Client: A tyrosine on one of the target's helices lies among several residues of my nanobody. The target is an acylphosphatase from Acidobacteriota.

Target sequence: MSAYRYFVKGRVQGVGYRYFVLQEAEALGIAGFARNLPDGRVEVVAEGPDEALGRFEDRLRQGPAFATVSTVERVDSAPRGDAGFHIR

Starting nanobody: EVQLLESGGGLVQPGGSLRLSCAASGFTFSKKIMSWVRQAPGKGPEWVSAITRSGDLTDYADSVKGRFTISRDNSKNTLYLQMNSLRAEDTAVYYCAKLALIGGRYLYYRGQGTLVTVSS

Here is the predicted structure of the unmutated complex.
């Protein structure tokens, strides 16, 4: 089990990115949340098994159609014990 | 076979309203996040709105916030888009869509669309 905070930069707001993230987190069993930041980035807080988080991170970098992901910055996080994955 | 059938488009004056519907079949509709996508003549496609599986959360492109409302009826396998205060720039083919993984890419599977024309 690992926990990370991601900061996703690019054309990632107003293009359905957080809803893509929710779908992928549910498929992989990742808990946490995604929210839009005022500076145009998307913050993703994620917790789960190491292998699932590796796959999740790859999906964050790819993004869905209409999004363009420029960078994904990862910061270590303390586990929070979140239940499920939510959009904020 | 997955099918998404959009309806409710037409010609409307600026400031008018339309309600779009999408009949879904061939998949478990209540377990899928659903979206509306539109494509204006001569332009690339644009994400418009999305709704969670239960309908408890919705989101919109900035260009339509406050004017459009996405909703769903899971008992009828139907997605809706209520469009109010329509503007000429809303003229587009509107597509009901779900996100799918196709050839390693996350693309929108969509219906044939319904044309909305906003003109005086």
């Amino acid at each position: 089990m690992s926990a990370y905070r991601y900061f996703v930069k690019g054309r990632v707001q107003g293009v359905g990115y957080r809803y893509f993230v929710l779908q992928e987190a549910e498929a992989l069993g990742i808990a946490g949340f995604a929210r839009n930041l005022p500076d145009g980035r998307v913050e993703v807080v994620a917790e789960g098994p190491d292998e699932a988080l590796g796959r999740f991170e790859d999906r964050l970098r790819q993004g869905p159609a209409f999004a363009t992901v420029s960078t994904v910055e990862r910061v270590d996080s303390a586990p929070r014990g979140d239940a499920g994955f939510h959009i904020r | 076979e997955v099918q998404l059938l959009e309806s409710g488009g037409g010609l409307v004056q600026p400031g008018g309203s339309l309600r779009l519907s999408c009949a879904a079949s061939g998949f478990t509709f209540s377990k899928k996040i659903m979206s509306w996508v539109r494509q204006a003549p001569g332009k690339g496609p644009e994400w418009v709105s999305a709704i969670t599986r239960s309908g408890d959360l919705t989101d919109y492109a900035d260009s339509v916030k406050g004017r459009f409302t996405i909703s769903r009826d899971n008992s009828k396998n139907t997605l809706y888009l209520q469009m109010n205060s329509l503007r000429a720039e809303d003229t587009a083919v509107y597509y009901c869509a779900k996100l799918a993984l196709i050839g390693g890419r996350y693309l929108y599977y969509r219906g044939q669309g319904t044309l909305v024309t906003v003109s005086s």

How do the two meet?

Consultant: That tyrosine is Tyr19, numbering sequentially along each chain rather than by an antibody scheme. The structures here are computed, so every effect on binding is a prediction too, not a measurement. Binder Ile33 in CDR1 and several CDR2 residues surround target Tyr19. The binder's framework residues Val37, Pro45 and Trp47 gather around target Phe66, while CDR3 reaches from target Phe20 and Glu24 to the loop carrying Phe66.

Client: Is D56T favourable or unfavourable for binding?

Consultant: Neither; it looks neutral in the prediction. Binder position 56, in CDR2, makes no lasting contact with the target as aspartate or threonine, which may be why removing the charge matters so little. The starting design remains the running best.

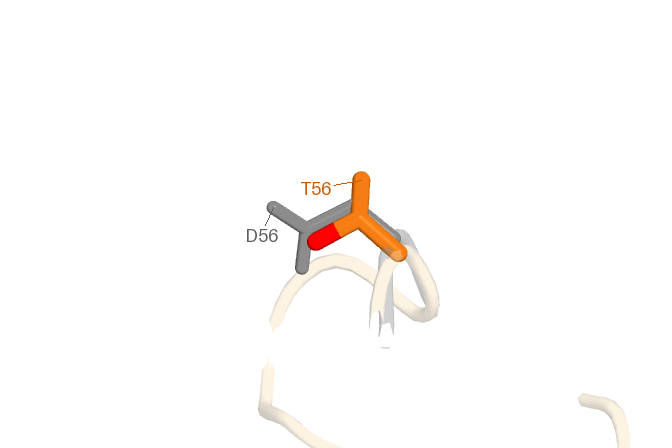
Binder change D56T, with no target residue near enough to draw; close-ups show the old side chain in gray, the new one in orange and target residues in blue. Here and below, any dashes link polar atoms that lie close in one sampled model; some don't hold up in repeat predictions, and the text doesn't count them.

Client: Does the nanobody bind better with I33V and Y108P together?

Consultant: No, it is predicted to bind far worse, and both are dropped. Binder Ile33 rests against target Tyr19, Leu22 and Gln23, and binder Tyr108, in CDR3, against target Ala65 and Phe66. The mutant cannot be placed reliably, so its contacts are unknown. Valine is shorter, and proline removes a ring while constraining the backbone; either could be responsible.

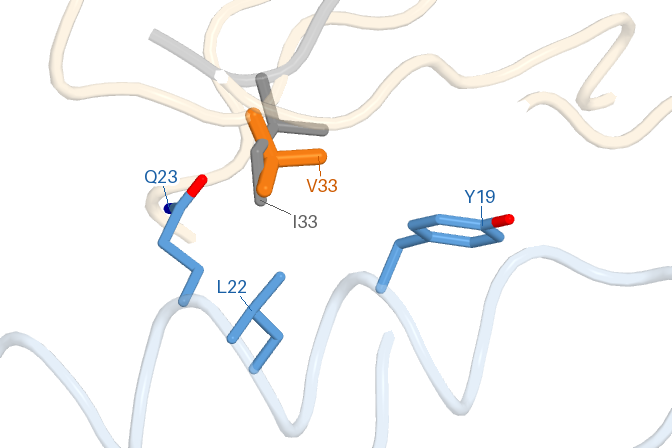
Binder change I33V, with target Tyr19, Leu22 and Gln23.

Client: Does the mutant with I33L and Y108I retain, exceed or fall short of the running best's binding?

Consultant: It falls far short in the prediction and is set aside. No trustworthy arrangement emerges to compare with the old contacts around target Tyr19 and Phe66. Both new side chains are hydrophobic, which suggests that greasiness alone is insufficient at one or both positions.

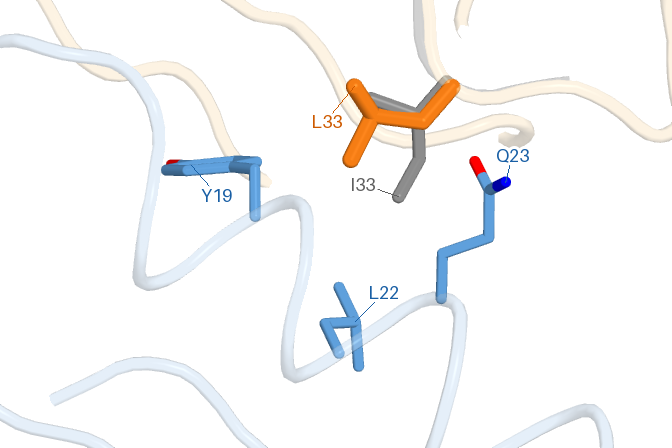
Binder change I33L beside target Tyr19, Leu22 and Gln23.

Client: Is Y106K deleterious to binding?

Consultant: Yes, it is predicted to be deleterious. Binder Tyr106, in CDR3, lies against target Phe20, Glu24, Arg59, Gln62 and Pro64. It hydrogen-bonds to Glu24 and Arg59, and its backbone pairs with that of target Ala65. Lysine forms a salt bridge with Glu24 and still touches Arg59, but gives up the rest.

Nearby, binder Leu99 trades target Pro64 for Gln23, binder Gly104 loses its backbone hydrogen bond to target Gln62, and binder Tyr108 leaves target Ala65. The ring appears to seat the whole loop in a way a charge pair cannot, and Tyr106 stays.

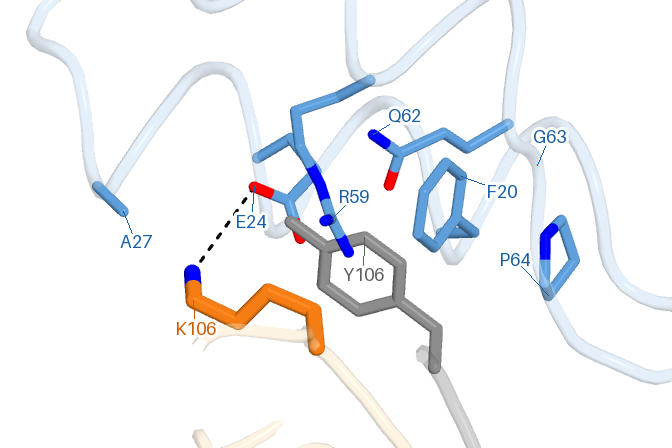
Binder change Y106K among target residues including Phe20, Glu24, Arg59, Gln62 and Pro64.

Client: Is A50I with Y108F favourable or unfavourable?

Consultant: Strongly unfavourable for predicted binding, so neither is kept. Binder Ala50, in CDR2, touches target Tyr19, where isoleucine might be too bulky. Phenylalanine keeps the ring that meets target Ala65 and Phe66 but lacks the hydroxyl. With no dependable model of this complex, and both changes made at once, I cannot assign the loss.

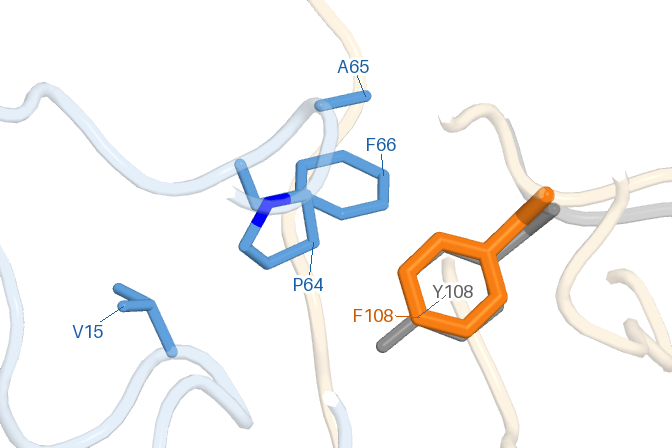
Binder change Y108F, with target Val15, Pro64, Ala65 and Phe66.

Client: Does I51Q make the nanobody bind better?

Consultant: No, computed binding is worse, and Ile51 stays. This binder CDR2 residue only grazes target Tyr19, and the mutant's placement is uncertain, so contacts do not explain the result. Perhaps isoleucine supports the shape of CDR2 better than polar glutamine does.

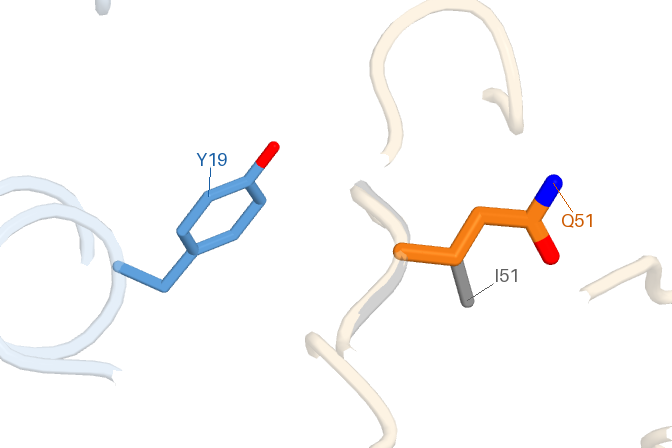
Binder change I51Q near target Tyr19.

Client: Does the T58H mutant retain, exceed or fall short of the running best?

Consultant: It exceeds it in predicted binding and becomes the new running best. Binder position 58, in CDR2, hydrogen-bonds to target Tyr19 through its backbone with either side chain. That unchanged contact does not account for the gain, although histidine might favour a local conformation that suits the target.

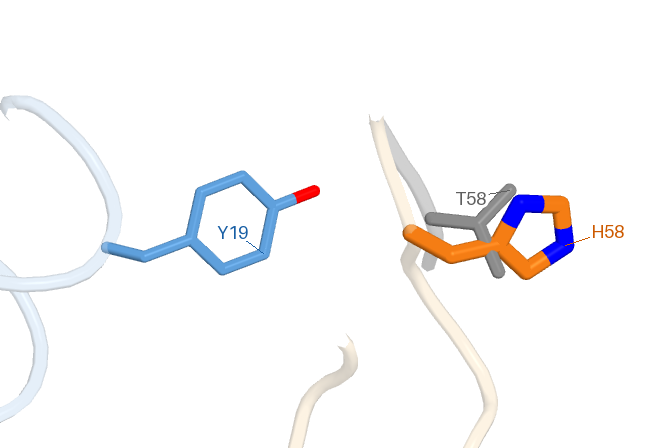
Binder change T58H beside target Tyr19.

Client: Is I33V on its own deleterious?

Consultant: Yes, modelled binding weakens, so it is not adopted. Binder Val33 keeps target Tyr19 and Gln23 and adds a backbone hydrogen bond to Gln23, but no longer reaches target Leu22. Binder Tyr106 also loses contact with target Pro64. Isoleucine's extra carbon probably helps cover the hydrophobic face of this helix.

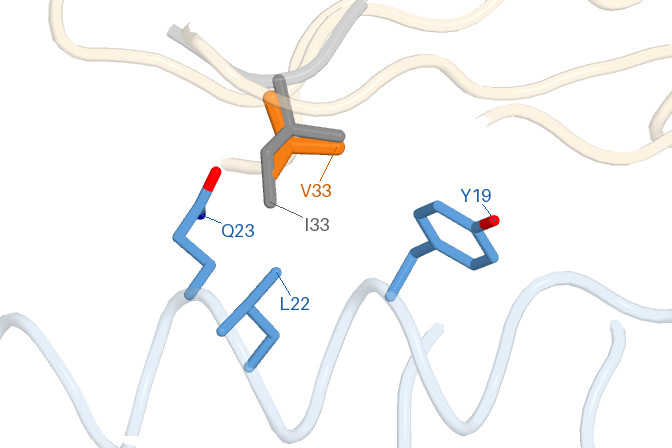
Binder change I33V against target Tyr19, Leu22 and Gln23.

Client: Would you call Y108L favourable or unfavourable?

Consultant: Unfavourable, with a large predicted loss, and the running best stands. Binder Tyr108 sits against target Ala65 and Phe66, whereas the leucine mutant finds no convincing position on the target. This single change suggests that a branched aliphatic side chain is a poor substitute for tyrosine's broad, flat ring.

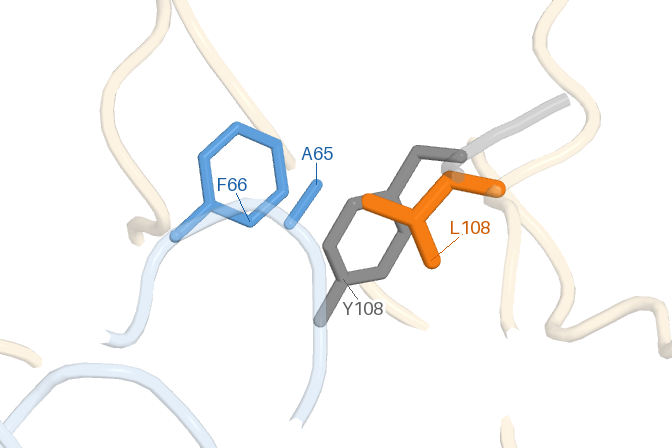
Binder change Y108L, with target Ala65 and Phe66.

Client: Is the target bound better with Y106L?

Consultant: No, worse according to the prediction, so tyrosine is kept. Binder Leu106 still touches target Phe20 and Glu24, but loses the hydrogen bonds and the packing against target Arg59, Gln62 and Pro64. As with lysine, binder Leu99, Gly104 and Tyr108 let go of target Pro64, Gln62 and Ala65, respectively. This spot seems to need both a ring and a polar tip.

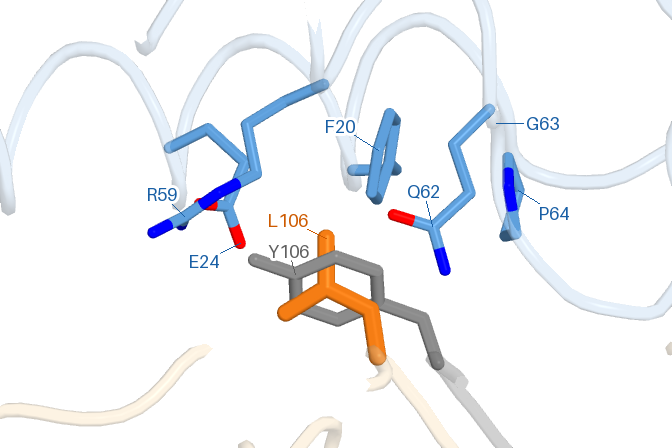
Binder change Y106L among target Phe20, Glu24, Arg59, Gln62, Gly63 and Pro64.

Client: Does R105K retain the running best's binding, exceed it or fall short?

Consultant: It is expected to retain it. Binder position 105, in CDR3, only brushes target Gln62 as arginine or lysine, so exchanging one positive side chain for another plausibly alters little. The running best keeps its arginine.

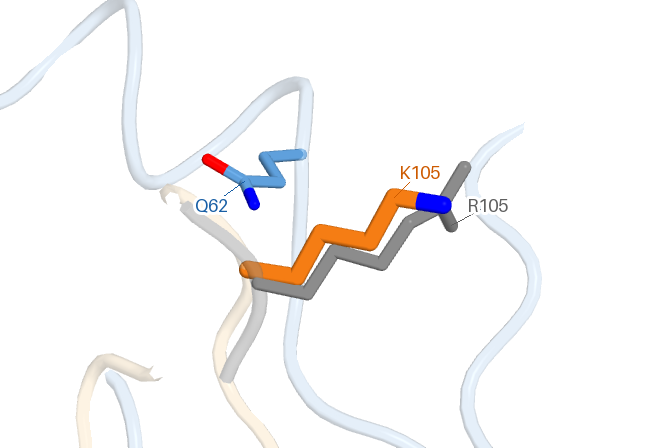
Binder change R105K near target Gln62.

Client: Is L57E deleterious to binding?

Consultant: No, it is predicted to be highly advantageous, and it joins T58H in the running best. Binder position 57, in CDR2, leans on target Ile87 both before and after, so the contacts leave this large gain unexplained. Glutamate can still pack through its methylene groups, and its charged end may suit a partly exposed location better than leucine does.

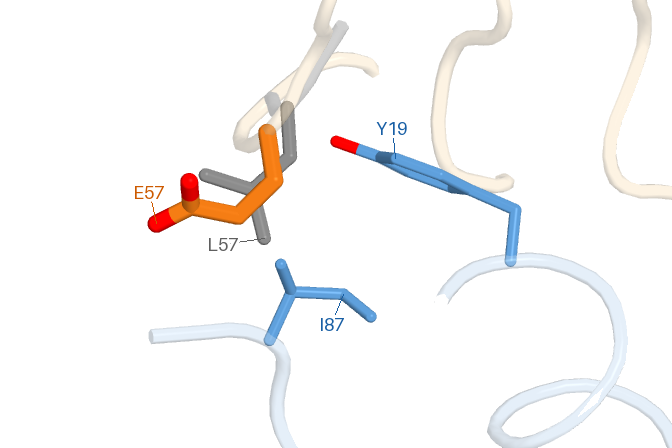
Binder change L57E, with target Tyr19 and Ile87.

Client: Is Y108A favourable or unfavourable for binding?

Consultant: Very unfavourable in the prediction, and it is discarded. Binder Ala108 still touches target Phe66 but loses Ala65. Binder Tyr106 also loses its packing against target Pro64 and its backbone pairing with target Ala65. I infer that Tyr108 both covers this target loop and helps hold the neighbouring part of CDR3 against it.

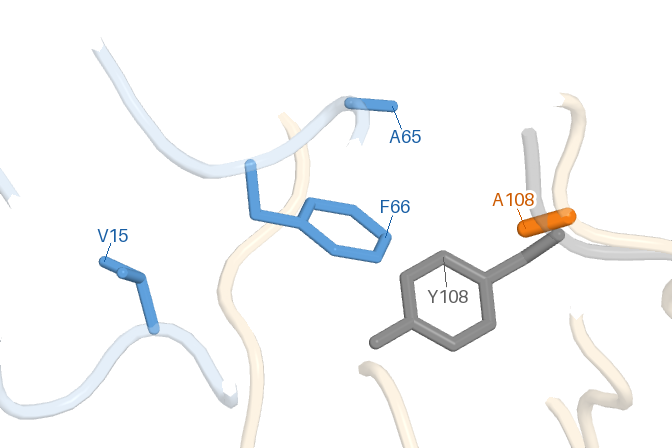
Binder change Y108A beside target Val15, Ala65 and Phe66.

Client: Does the nanobody bind better with L99K?

Consultant: No, modelled binding is far worse, so leucine remains. Binder Leu99, in CDR3, nestles against target Phe20 and Pro64, both nonpolar. The mutant yields no reliable complex to inspect, but burying lysine's charge against those side chains would probably be costly, since neither can replace the water it would shed.

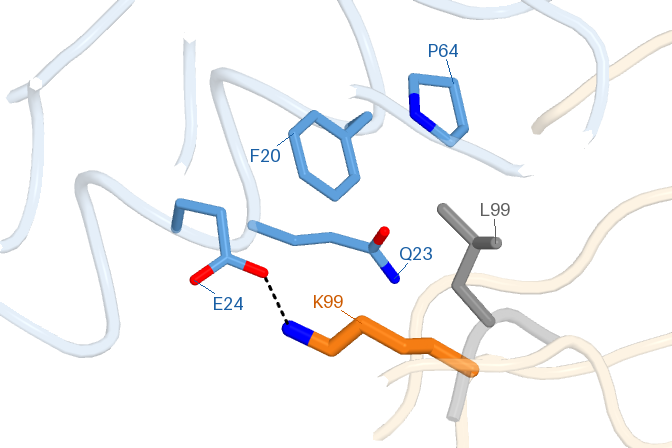
Binder change L99K, with target Phe20, Gln23, Glu24 and Pro64.

Client: Does the reversion H58T retain, exceed or fall short of the running best?

Consultant: It falls far short in predicted binding, and His58 is carried forward. The backbone hydrogen bond from binder position 58 to target Tyr19 survives, but neighbouring binder Asp59 loses its own backbone bond to that tyrosine. This fits the idea that histidine helps indirectly, by positioning this stretch of CDR2.

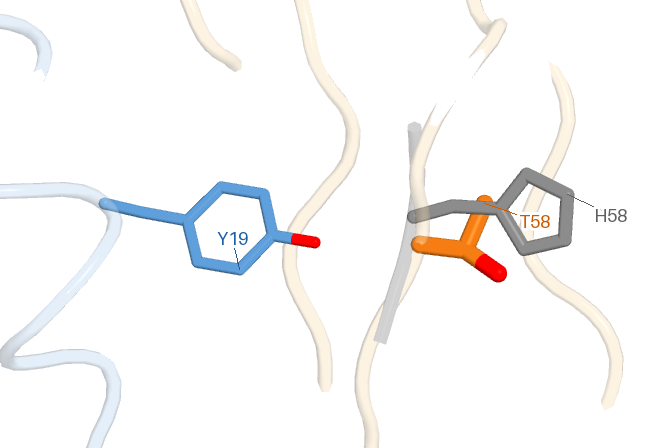
Binder change H58T beside target Tyr19.

Client: With binder Glu57 now present, is I33V deleterious?

Consultant: Yes, it is again predicted to be deleterious, and Ile33 stays. Valine keeps target Tyr19 and Gln23 but once more loses Leu22. Binder Arg53 gains packing against target Glu26, and binder Glu57 gains a hydrogen bond to the backbone of target Ile87. Those additions apparently do not make up for the shorter side chain.

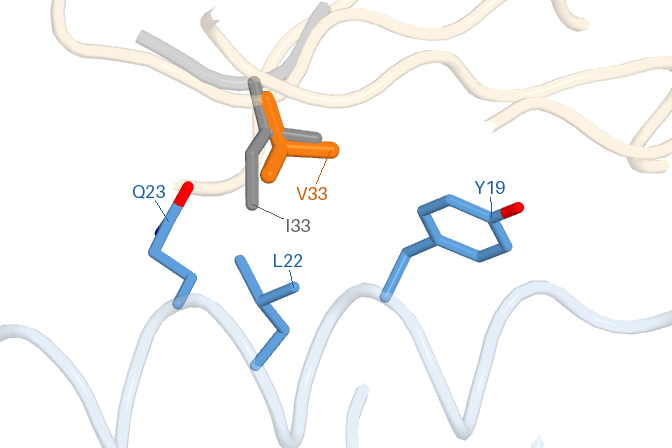
Binder change I33V facing target Tyr19, Leu22 and Gln23.

Client: Are R53H and R105K together favourable or unfavourable?

Consultant: Favourable for predicted binding, and both enter the running best. In CDR2, binder Arg53 makes a salt bridge with target Glu26; His53 instead hydrogen-bonds to that glutamate and rests against it. Binder position 105 still only skims target Gln62. Since R105K alone looks neutral in an earlier design, a snugger fit of the compact histidine is the likelier cause, but no mutant tests R53H alone.

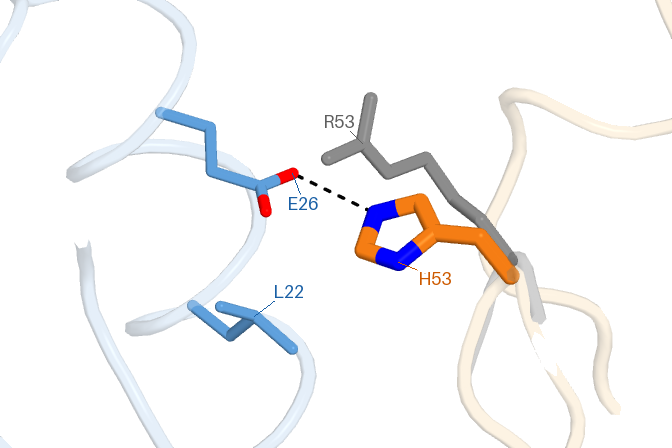
Binder change R53H, with target Leu22 and Glu26.

Client: Does the nanobody bind better with K105Y and L107W?

Consultant: No, it is expected to bind far worse, and neither change is kept. In CDR3, binder position 105 has only a glancing contact with target Gln62 either way. Binder Leu107 just reaches target Ala65, while Trp107 has no persistent target contact. Such marginal contacts do not explain the large loss; one or both bulky rings might disturb the loop's shape.

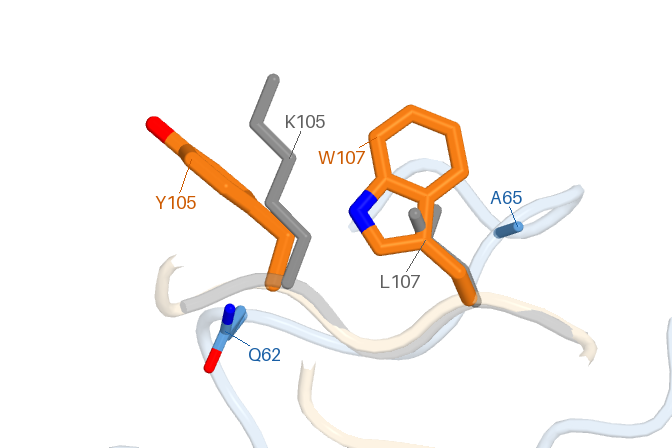
Binder changes K105Y and L107W near target Gln62 and Ala65.

Client: Which design is best overall?

Consultant: The one carrying R53H, L57E, T58H and R105K. Its predicted binding is far better than the starting nanobody's, and its interface is modelled with confidence.

Final nanobody: EVQLLESGGGLVQPGGSLRLSCAASGFTFSKKIMSWVRQAPGKGPEWVSAITHSGDEHDYADSVKGRFTISRDNSKNTLYLQMNSLRAEDTAVYYCAKLALIGGKYLYYRGQGTLVTVSS

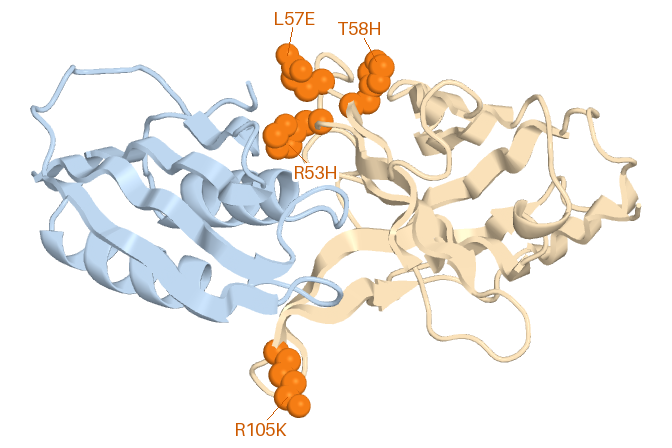
The whole final complex, with the target in pale blue, the binder in pale orange and the side chains that differ from the start as orange spheres.

Client: What does this target want from a binder?

Consultant: In CDR3, the predictions favour tyrosine at binder position 106, combining ring packing with hydrogen bonds to target Glu24 and Arg59, and tyrosine at 108, against target Ala65 and Phe66. They also favour nonpolar binder Leu99 against target Phe20 and Pro64, and binder Ile33, long enough to reach target Leu22. Binder Val37, Pro45 and Trp47 surround target Phe66, and binder Asp59 pairs with target Arg18, though no mutant tests these.

The clearest predicted gains lie in CDR2: histidine at binder position 58 beside target Tyr19, and glutamate at 57 beside target Ile87. Histidine at 53, facing target Glu26, probably helps too. Binder positions 56 and 105 tolerate threonine and lysine, respectively.

The predictions argue against replacing binder Tyr106 or Tyr108, shortening Ile33, putting lysine at 99 or glutamine at 51, and adding large aromatic side chains at 105 and 107 together. They favour keeping the existing packing intact over trading it for a new salt bridge or hydrogen bond.